The target is a bacterial nitroreductase domain-containing protein, or possibly one domain of it. Its site combines a strand near the start of the chain, a largely nonpolar helix face and neighboring loops. Every structure and binding outcome described here is computed rather than measured.

Target sequence: MPLIVAVQDPATVRQLSHMNAQVIGNDSDPYYGAPTVLVILAERSRRTYLLDGAAVMTTLVNAAHAVGLGSCWIHRAKEMFESEEGKALLQKWGIEGDYEGIGQVILGYPAGPAPEPAPRKENYVIRV

Starting minibinder, 69 residues: SEAERLQRRMDAALEVIFAIVKLDYARLHGYSPDEADLKVIYVSPSGERIGDREPSPETMAEVARALRQ

A model of the two together, with the target as the first chain:
């Protein structure tokens, strides 16, 4: 069963940002100052847990767009929550069981003029 | 203030977002729309769980109608 942890406390957002950046030894803020982070976790006991988690991530990104928020899928959640700090955080949150970090969705407000069209993936263009 | 306005906008948006996700998850797995088995929690800075973040029944109904169209 997937689980969504909504984090809006600035100190916890900074903690998560730091944990994520440390996976690759980076000092930058991978959340780009976003005020809200949704952490998606899933129990390894379900055979389809990775697919279930990814489906939830995709729906979150699409729903954010539908309500006029900026969003971005942030990687490295698996590594974050395999770390000692990540395991301690799950324990503090009262999350029991064998949960794996699937991903994060950062949410933010659109700022200024609309950006240039998003970089296209090969074979298609995405316009927002 | 501006900060308070933006927070209210974010909170209202999250209610709709979570309603969409809960309804989509239930549909994909064949659950009834009133089963709330996809959990959303909101945690404190100390790491204690603040509580479940559940959309109102009114928001769930509104979003359910919108998704059927």
């Amino acid at each position: 069963m997937p689980l969504i942890v909504a984090v809006q406390d600035p100190a916890t957002v900074r903690q998560l940002s730091h944990m994520n950046a440390q996976v690759i030894g980076n000092d930058s803020d991978p959340y780009y100052g976003a005020p809200t982070v949704l952490v998606i976790l899933a129990e390894r006991s379900r055979r389809t847990y990775l697919l279930d988690g990814a489906a939830v991530m995709t729906t979150l990104v699409n729903a954010a767009h539908a309500v006029g928020l900026g969003s971005c899928w942030i990687h490295r959640a698996k590594e974050m929550f395999e770390s000692e700090e990540g395991k301690a955080l799950l324990q503090k949150w009262g999350i029991e069981g064998d949960y794996e970090g699937i991903g994060q969705v950062i949410l933010g407000y659109p700022a200024g003029p609309a950006p240039e069209p998003a970089p296209r993936k090969e074979n298609y263009v995405i316009r927002v | 203030s501006e900060a308070e306005r933006l927070q209210r906008r974010m909170d209202a948006a999250l209610e709709v977002i979570f309603a969409i996700v809960k309804l989509d998850y239930a549909r994909l797995h064949g659950y009834s729309p009133d089963e709330a088995d996809l959990k959303v929690i909101y945690v404190s800075p100390s790491g204690e769980r603040i509580g479940d973040r559940e959309p109102s029944p009114e928001t769930m109904a509104e979003v359910a109608r919108a998704l059927r169209q």

At the start, the binder's first helix lies against target T59, A63, V67 and Y109, while its first strand pairs with the backbone of target I4 and A6.

Trial 1 makes the mutations D37E and G47S and comes out about level with the start in the prediction. The longer acid at binder loop position 37 still rests on target M1. In the second strand, G47 only grazes target K92 and W93, and serine finds no lasting partner. The starting design remains the baseline.

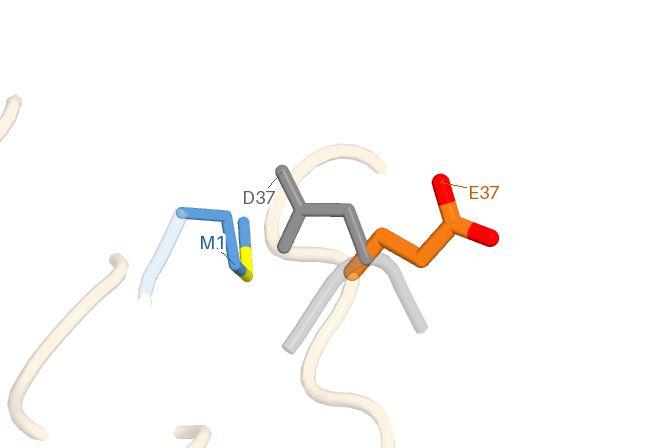
D37E beside target M1, with the old side chain in gray, the new one in orange and target residues in blue. These views use one predicted model apiece and draw its polar contacts as dashes; the text counts only contacts that most of the models share.

Trial 2, K39R, gives a better predicted binder. This first-strand position keeps its backbone hydrogen bond to target I4, and arginine adds packing against target L3. The long side chain probably helps by covering that nonpolar neighbor, even though binder D11 loses its hydrogen bond to target Q8. K39R joins the baseline.

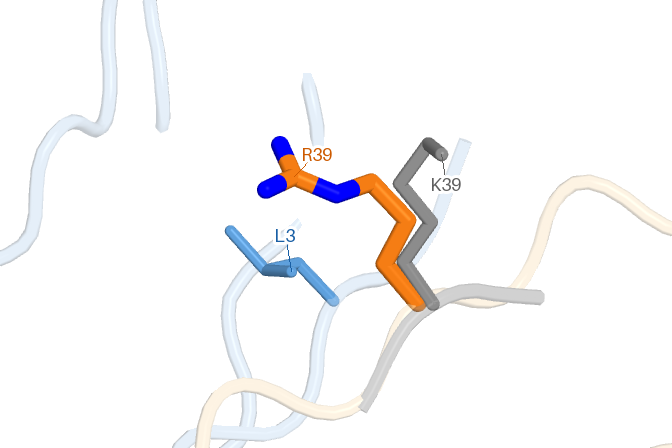
K39R next to target L3.

Trial 3 pairs V21A with R49I and comes out ahead in the prediction. On the second strand, R49 has no stable contact, whereas isoleucine packs against target K92 and W93, a plausible match for the lysine's hydrocarbon stem and the aromatic ring. In the helix, alanine gives up most of valine's contact with target T59 and L60, while binder F18 gains target I4 and L60. The two effects cannot be separated, and both mutations are carried forward.

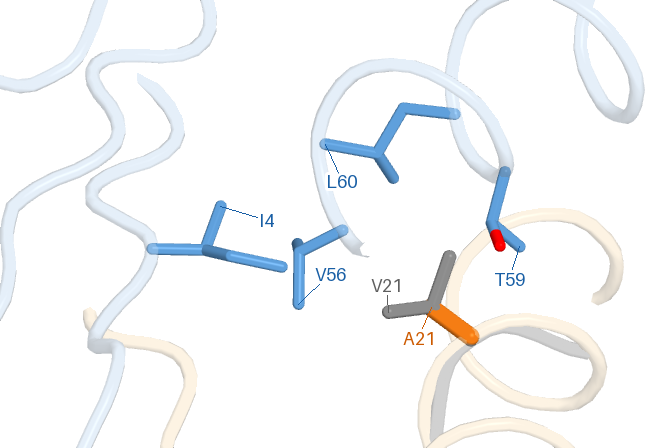
V21A among target I4, V56, T59 and L60.

With V40P, S44D and P45A, trial 4 comes out far behind in the prediction. Proline still touches target I4, but lacks an amide hydrogen and generally fits strands poorly. Aspartate loses the backbone hydrogen bond from binder S44 to target D9 and may be repelled by that acid. Alanine trades packing against target Q8 for a backbone hydrogen bond to target K92. Disturbed strand pairing is a likely cause, and the baseline stays.

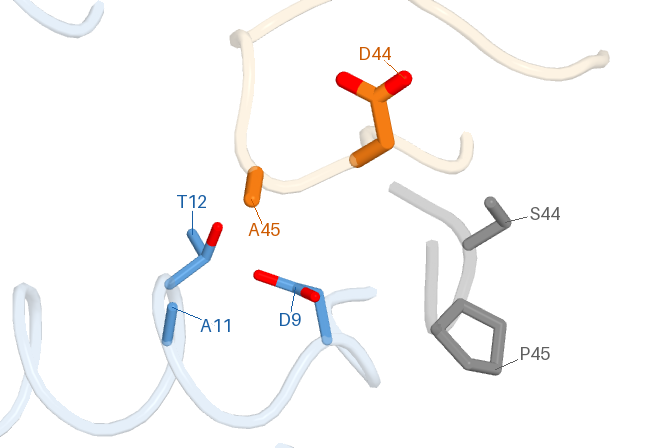
P45A and S44D near target D9, A11 and T12, with the old binder laid onto the new pose.

Trial 5 tests L6R alone, and predicted binding is essentially unchanged. Arginine at this helix position lies against target Y109 as leucine does, but the backbone hydrogen bond to it disappears. Binder R9 also lets go of target G68 and Y109, which suggests these contacts are dispensable. The mutation is not kept.

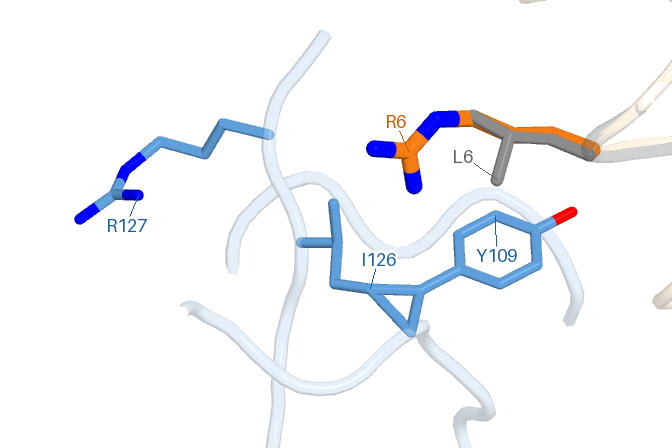
L6R with target Y109, I126 and R127.

Trial 6 combines L6R with I49P and yields a poorer predicted binder, so neither is adopted. R6 preserves the contacts with target Y109. Proline holds target W93 but loses K92, and the binder's first strand loses packing against target V5 and a backbone bond to target Q8. Since L6R alone is neutral, I49P is the likelier cause, perhaps by distorting the binder's strands.

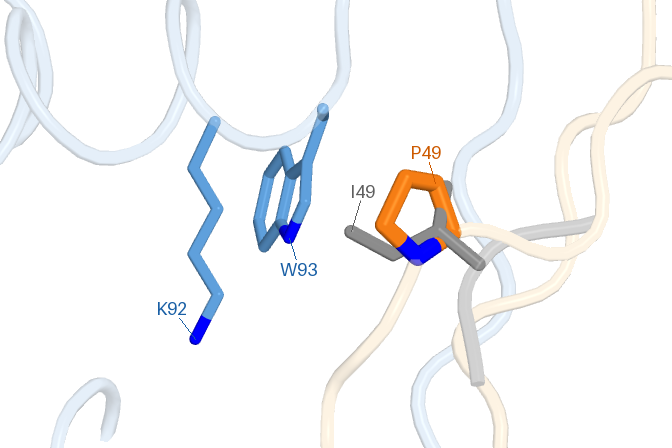
I49P beside target K92 and W93.

In trial 7, I17Y falls far behind the baseline in the prediction and is dropped. Isoleucine in the binder helix sits against target A63, A64 and V67. Tyrosine leaves V67, reaches target L38, L60 and L107, and hydrogen bonds to the L60 backbone. Meanwhile binder M10 loses target L69 and L107. The ring may be too bulky to let the helix settle, despite its added contacts.

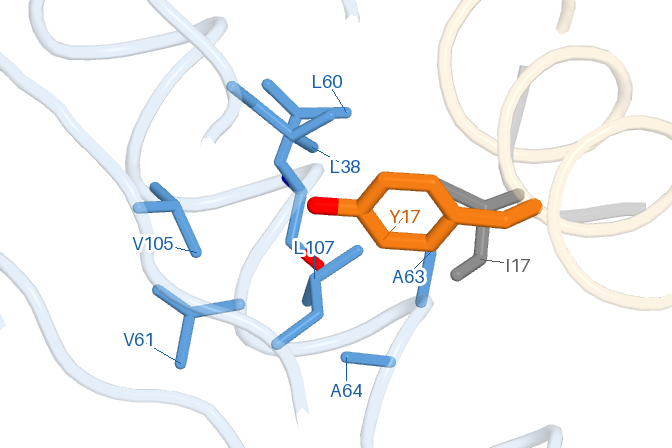
I17Y among target L38, L60, A63, A64 and L107.

Trial 8 introduces L14V, Y25M and V43T, making a much poorer predicted binder. Helix position 14 has only glancing contact either way, and position 25 moves from target P2 to A55 and V56. In the strand, threonine forms new hydrogen bonds but loses valine's packing against target V7 and W93 and its backbone pairing with target Q8 and D9. A polar group may suit this nonpolar spot badly, though its effect is not isolated. None is retained.

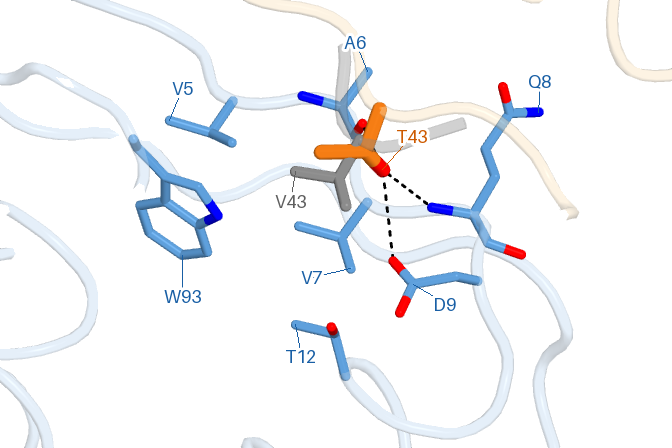
V43T with target V7, Q8, D9 and W93.

A13I, I17F and A21L put trial 9 far behind in the prediction. All three enlarge side chains on the binder helix: I13 adds target P110, F17 adds target L38, L60 and L107, and L21 presses on target I4, T59 and L60. Earlier in the helix, hydrogen bonds to target Y109 and G68 vanish. Crowding is a reasonable inference, as with I17Y, and the baseline holds.

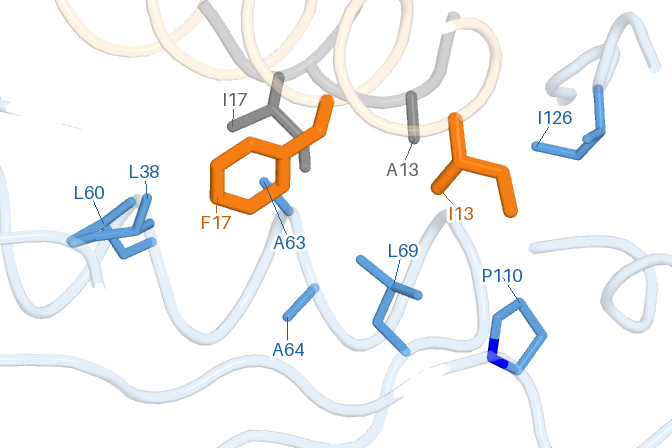
I17F and A13I near target L60, A63, A64, L69 and P110.

Trial 10, with M10Y, F18I and Y25F, is a poorer predicted binder and is set aside. Binder M10 nestles among target T36, L69, L107 and Y109. Tyrosine hydrogen bonds to T36 and the L107 backbone but no longer packs against L107 or Y109. Isoleucine loses F18's hold on target I4, A6, L38 and L60, while F25 adds target M1 and V56. The cost cannot be assigned to any one of these helix mutations.

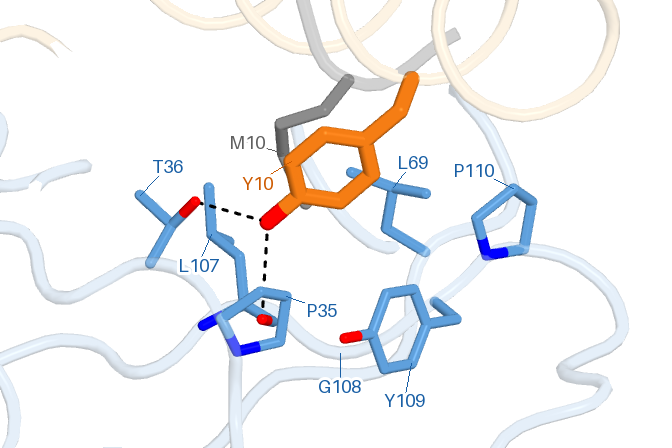
M10Y among target T36, L69, L107 and Y109.

Trial 11 makes A13G and L14P and comes out far behind in the prediction. Glycine loses alanine's packing against target V67 and L69, proline makes no lasting contact, and the binder shifts on the target. Both residues tend to destabilize helices, which could explain the movement. Neither is kept.

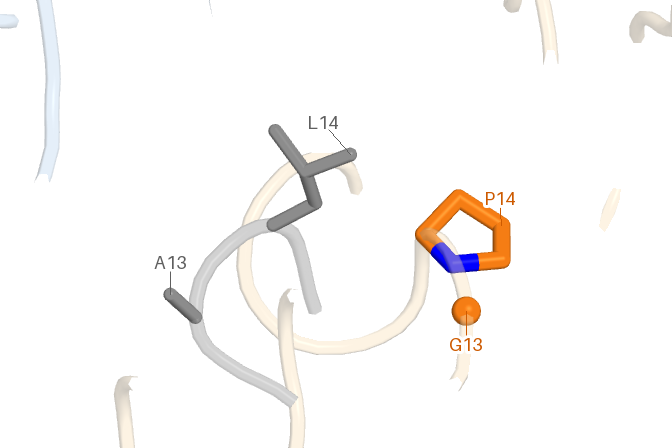
A13G and L14P, with the old binder laid onto the new pose.

In trial 12, L6I, R9L and L38K produce a much poorer predicted binder, leaving the baseline in place. In the helix, I6 only brushes target Y109, and L9 keeps that contact but loses the hydrogen bond to target G68. In the loop, binder L38 covers target P2 and I4, whereas lysine merely skims target L3. Losing this nonpolar cover plausibly contributes.

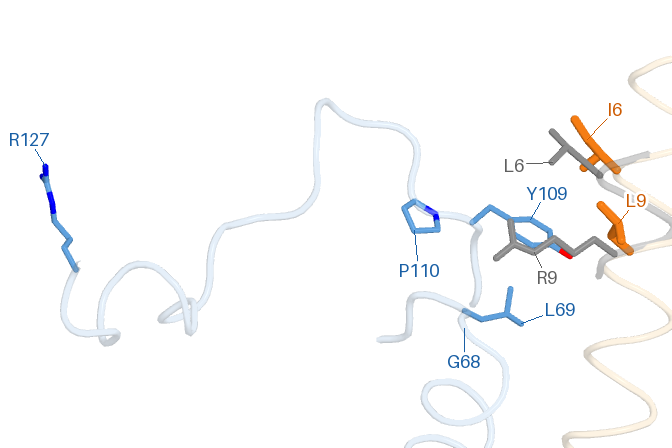
R9L and L6I near target G68, L69, Y109 and P110.

Trial 13 brings I41M, S44H and G47H and lands far behind in the prediction. Methionine preserves the backbone pairing at position 41 but loses target V5. H44 loses the backbone bond to target D9, and position 47 stays marginal. As with S44D, replacing serine accompanies a lost bond and a large setback, so the strand's end may need a small residue. All three are discarded.

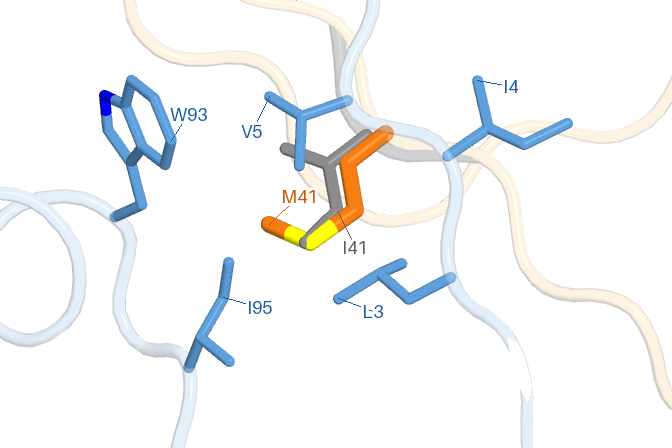
I41M with target L3, V5, W93 and I95.

Trial 14 combines L6R, Y31L and V40F and comes out ahead in the prediction. R6 loses the backbone bond to target Y109 but packs against both Y109 and P113. Loop position 31 has no stable target contact before or after, and F40 rests on target I4 as valine does. With L6R neutral alone, the contacts do not clearly explain the gain. All three enter the baseline.

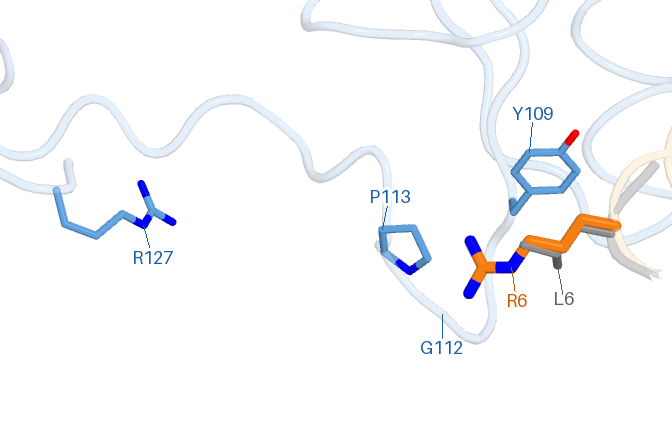
L6R beside target Y109, G112 and P113.

F18Y, R39I and Y42V make trial 15 a poorer predicted binder. Y18 loses the phenylalanine's nonpolar contacts. I39 gains target L3 but loses backbone pairing with target P2, V42 retains little of tyrosine's contact with target A6, and binder V43 loses its backbone bond to target D9. Looser pairing at both ends of the strand may be responsible. The baseline is unchanged.

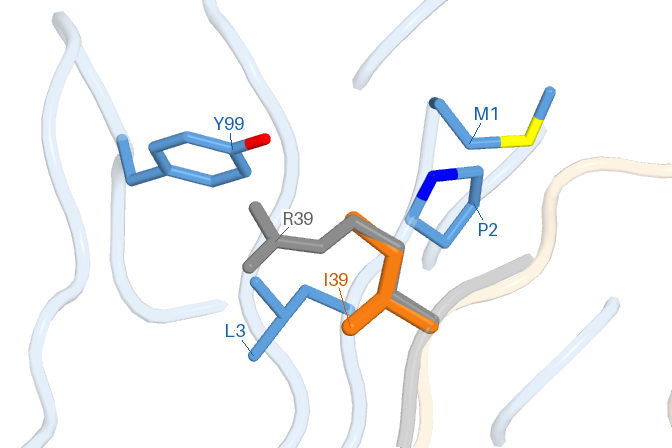
R39I near target M1, P2, L3 and Y99.

Trial 16, R9L alone, ties with the baseline in the prediction and is not adopted. By now binder R9 only grazes target G68 and P110, so little seems to be lost when leucine makes no lasting contact.

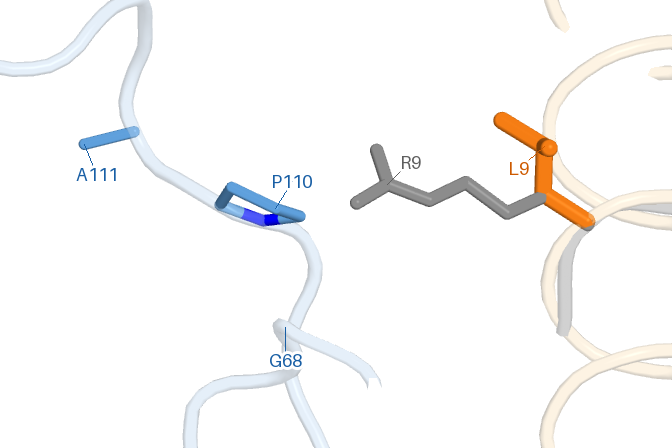
R9L with target G68, P110 and A111.

Trial 17 makes I17L and Y42L and gives a comparable predicted binder. L17 keeps target A63, A64 and V67 and adds L107, while L42 keeps target A6 and adds Q8. Binder F18 loses target I4, L38 and L60. Both leucines appear tolerated, but neither is carried forward.

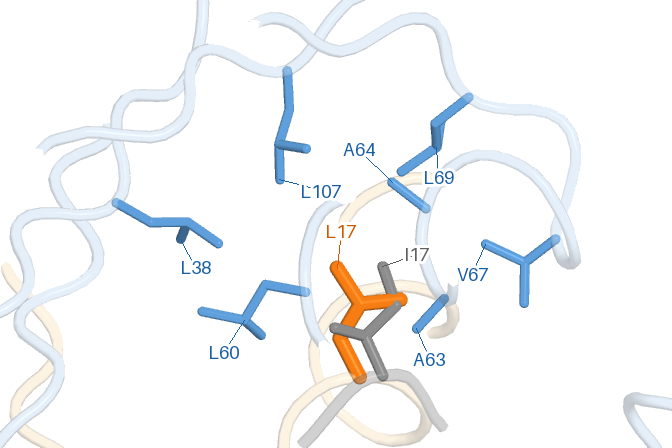
I17L among target A63, A64, V67 and L107.

Trial 18, with F18A and R39P, comes out about even in the prediction, and the baseline stands. Alanine gives up F18's contacts, while binder F40 reaches target L60, perhaps compensating. P39 loses the backbone bond to target P2, keeps the one to target I4 and packs against target L3. The F18 ring therefore appears dispensable in this setting.

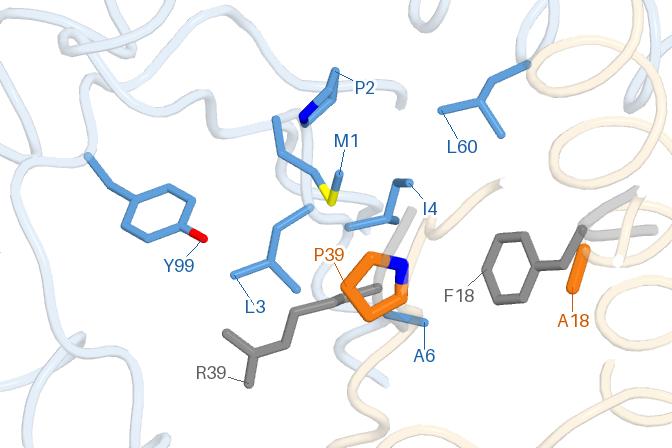
R39P and F18A near target P2, L3, I4, A6 and L60.

The best design is that of trial 14, a far better predicted binder than the start, with a confidently modelled interface. It carries L6R, V21A, Y31L, K39R, V40F and R49I.

Final sequence: SEAERRQRRMDAALEVIFAIAKLDYARLHGLSPDEADLRFIYVSPSGEIIGDREPSPETMAEVARALRQ

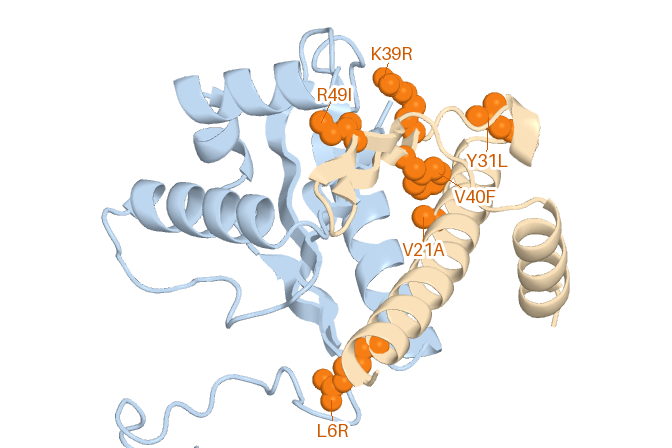
The whole final complex, with the target in pale blue, the binder in pale orange and side chains that differ from the start as orange spheres.

Against this target, the predictions favor a binder strand at positions 39 to 44 that pairs with the target backbone from P2 to D9. The preferred designs have branched nonpolar I41 and V43 over target L3, V5, V7, W93 and I95, and a small serine at 44. Arginine improves on lysine at 39. Binder L38 covers target P2 and I4, while F40 and I49, each introduced alongside other mutations, supply nonpolar contact with target I4 and with target K92 and W93, respectively.

On the binder helix, the predictions favor methionine at 10, alanine at 13 and 21, and isoleucine or leucine at 17 against target A63, A64 and V67, with binder D24 hydrogen bonding to target T59. Binder positions 6 and 9 are more forgiving. The clearest thing to avoid is an aromatic ring at 17. On the less certain evidence of combined mutations, the predictions also disfavor glycine or proline in mid-helix, proline at 40 or 49, polar side chains at 38 or 43, and larger residues at 44.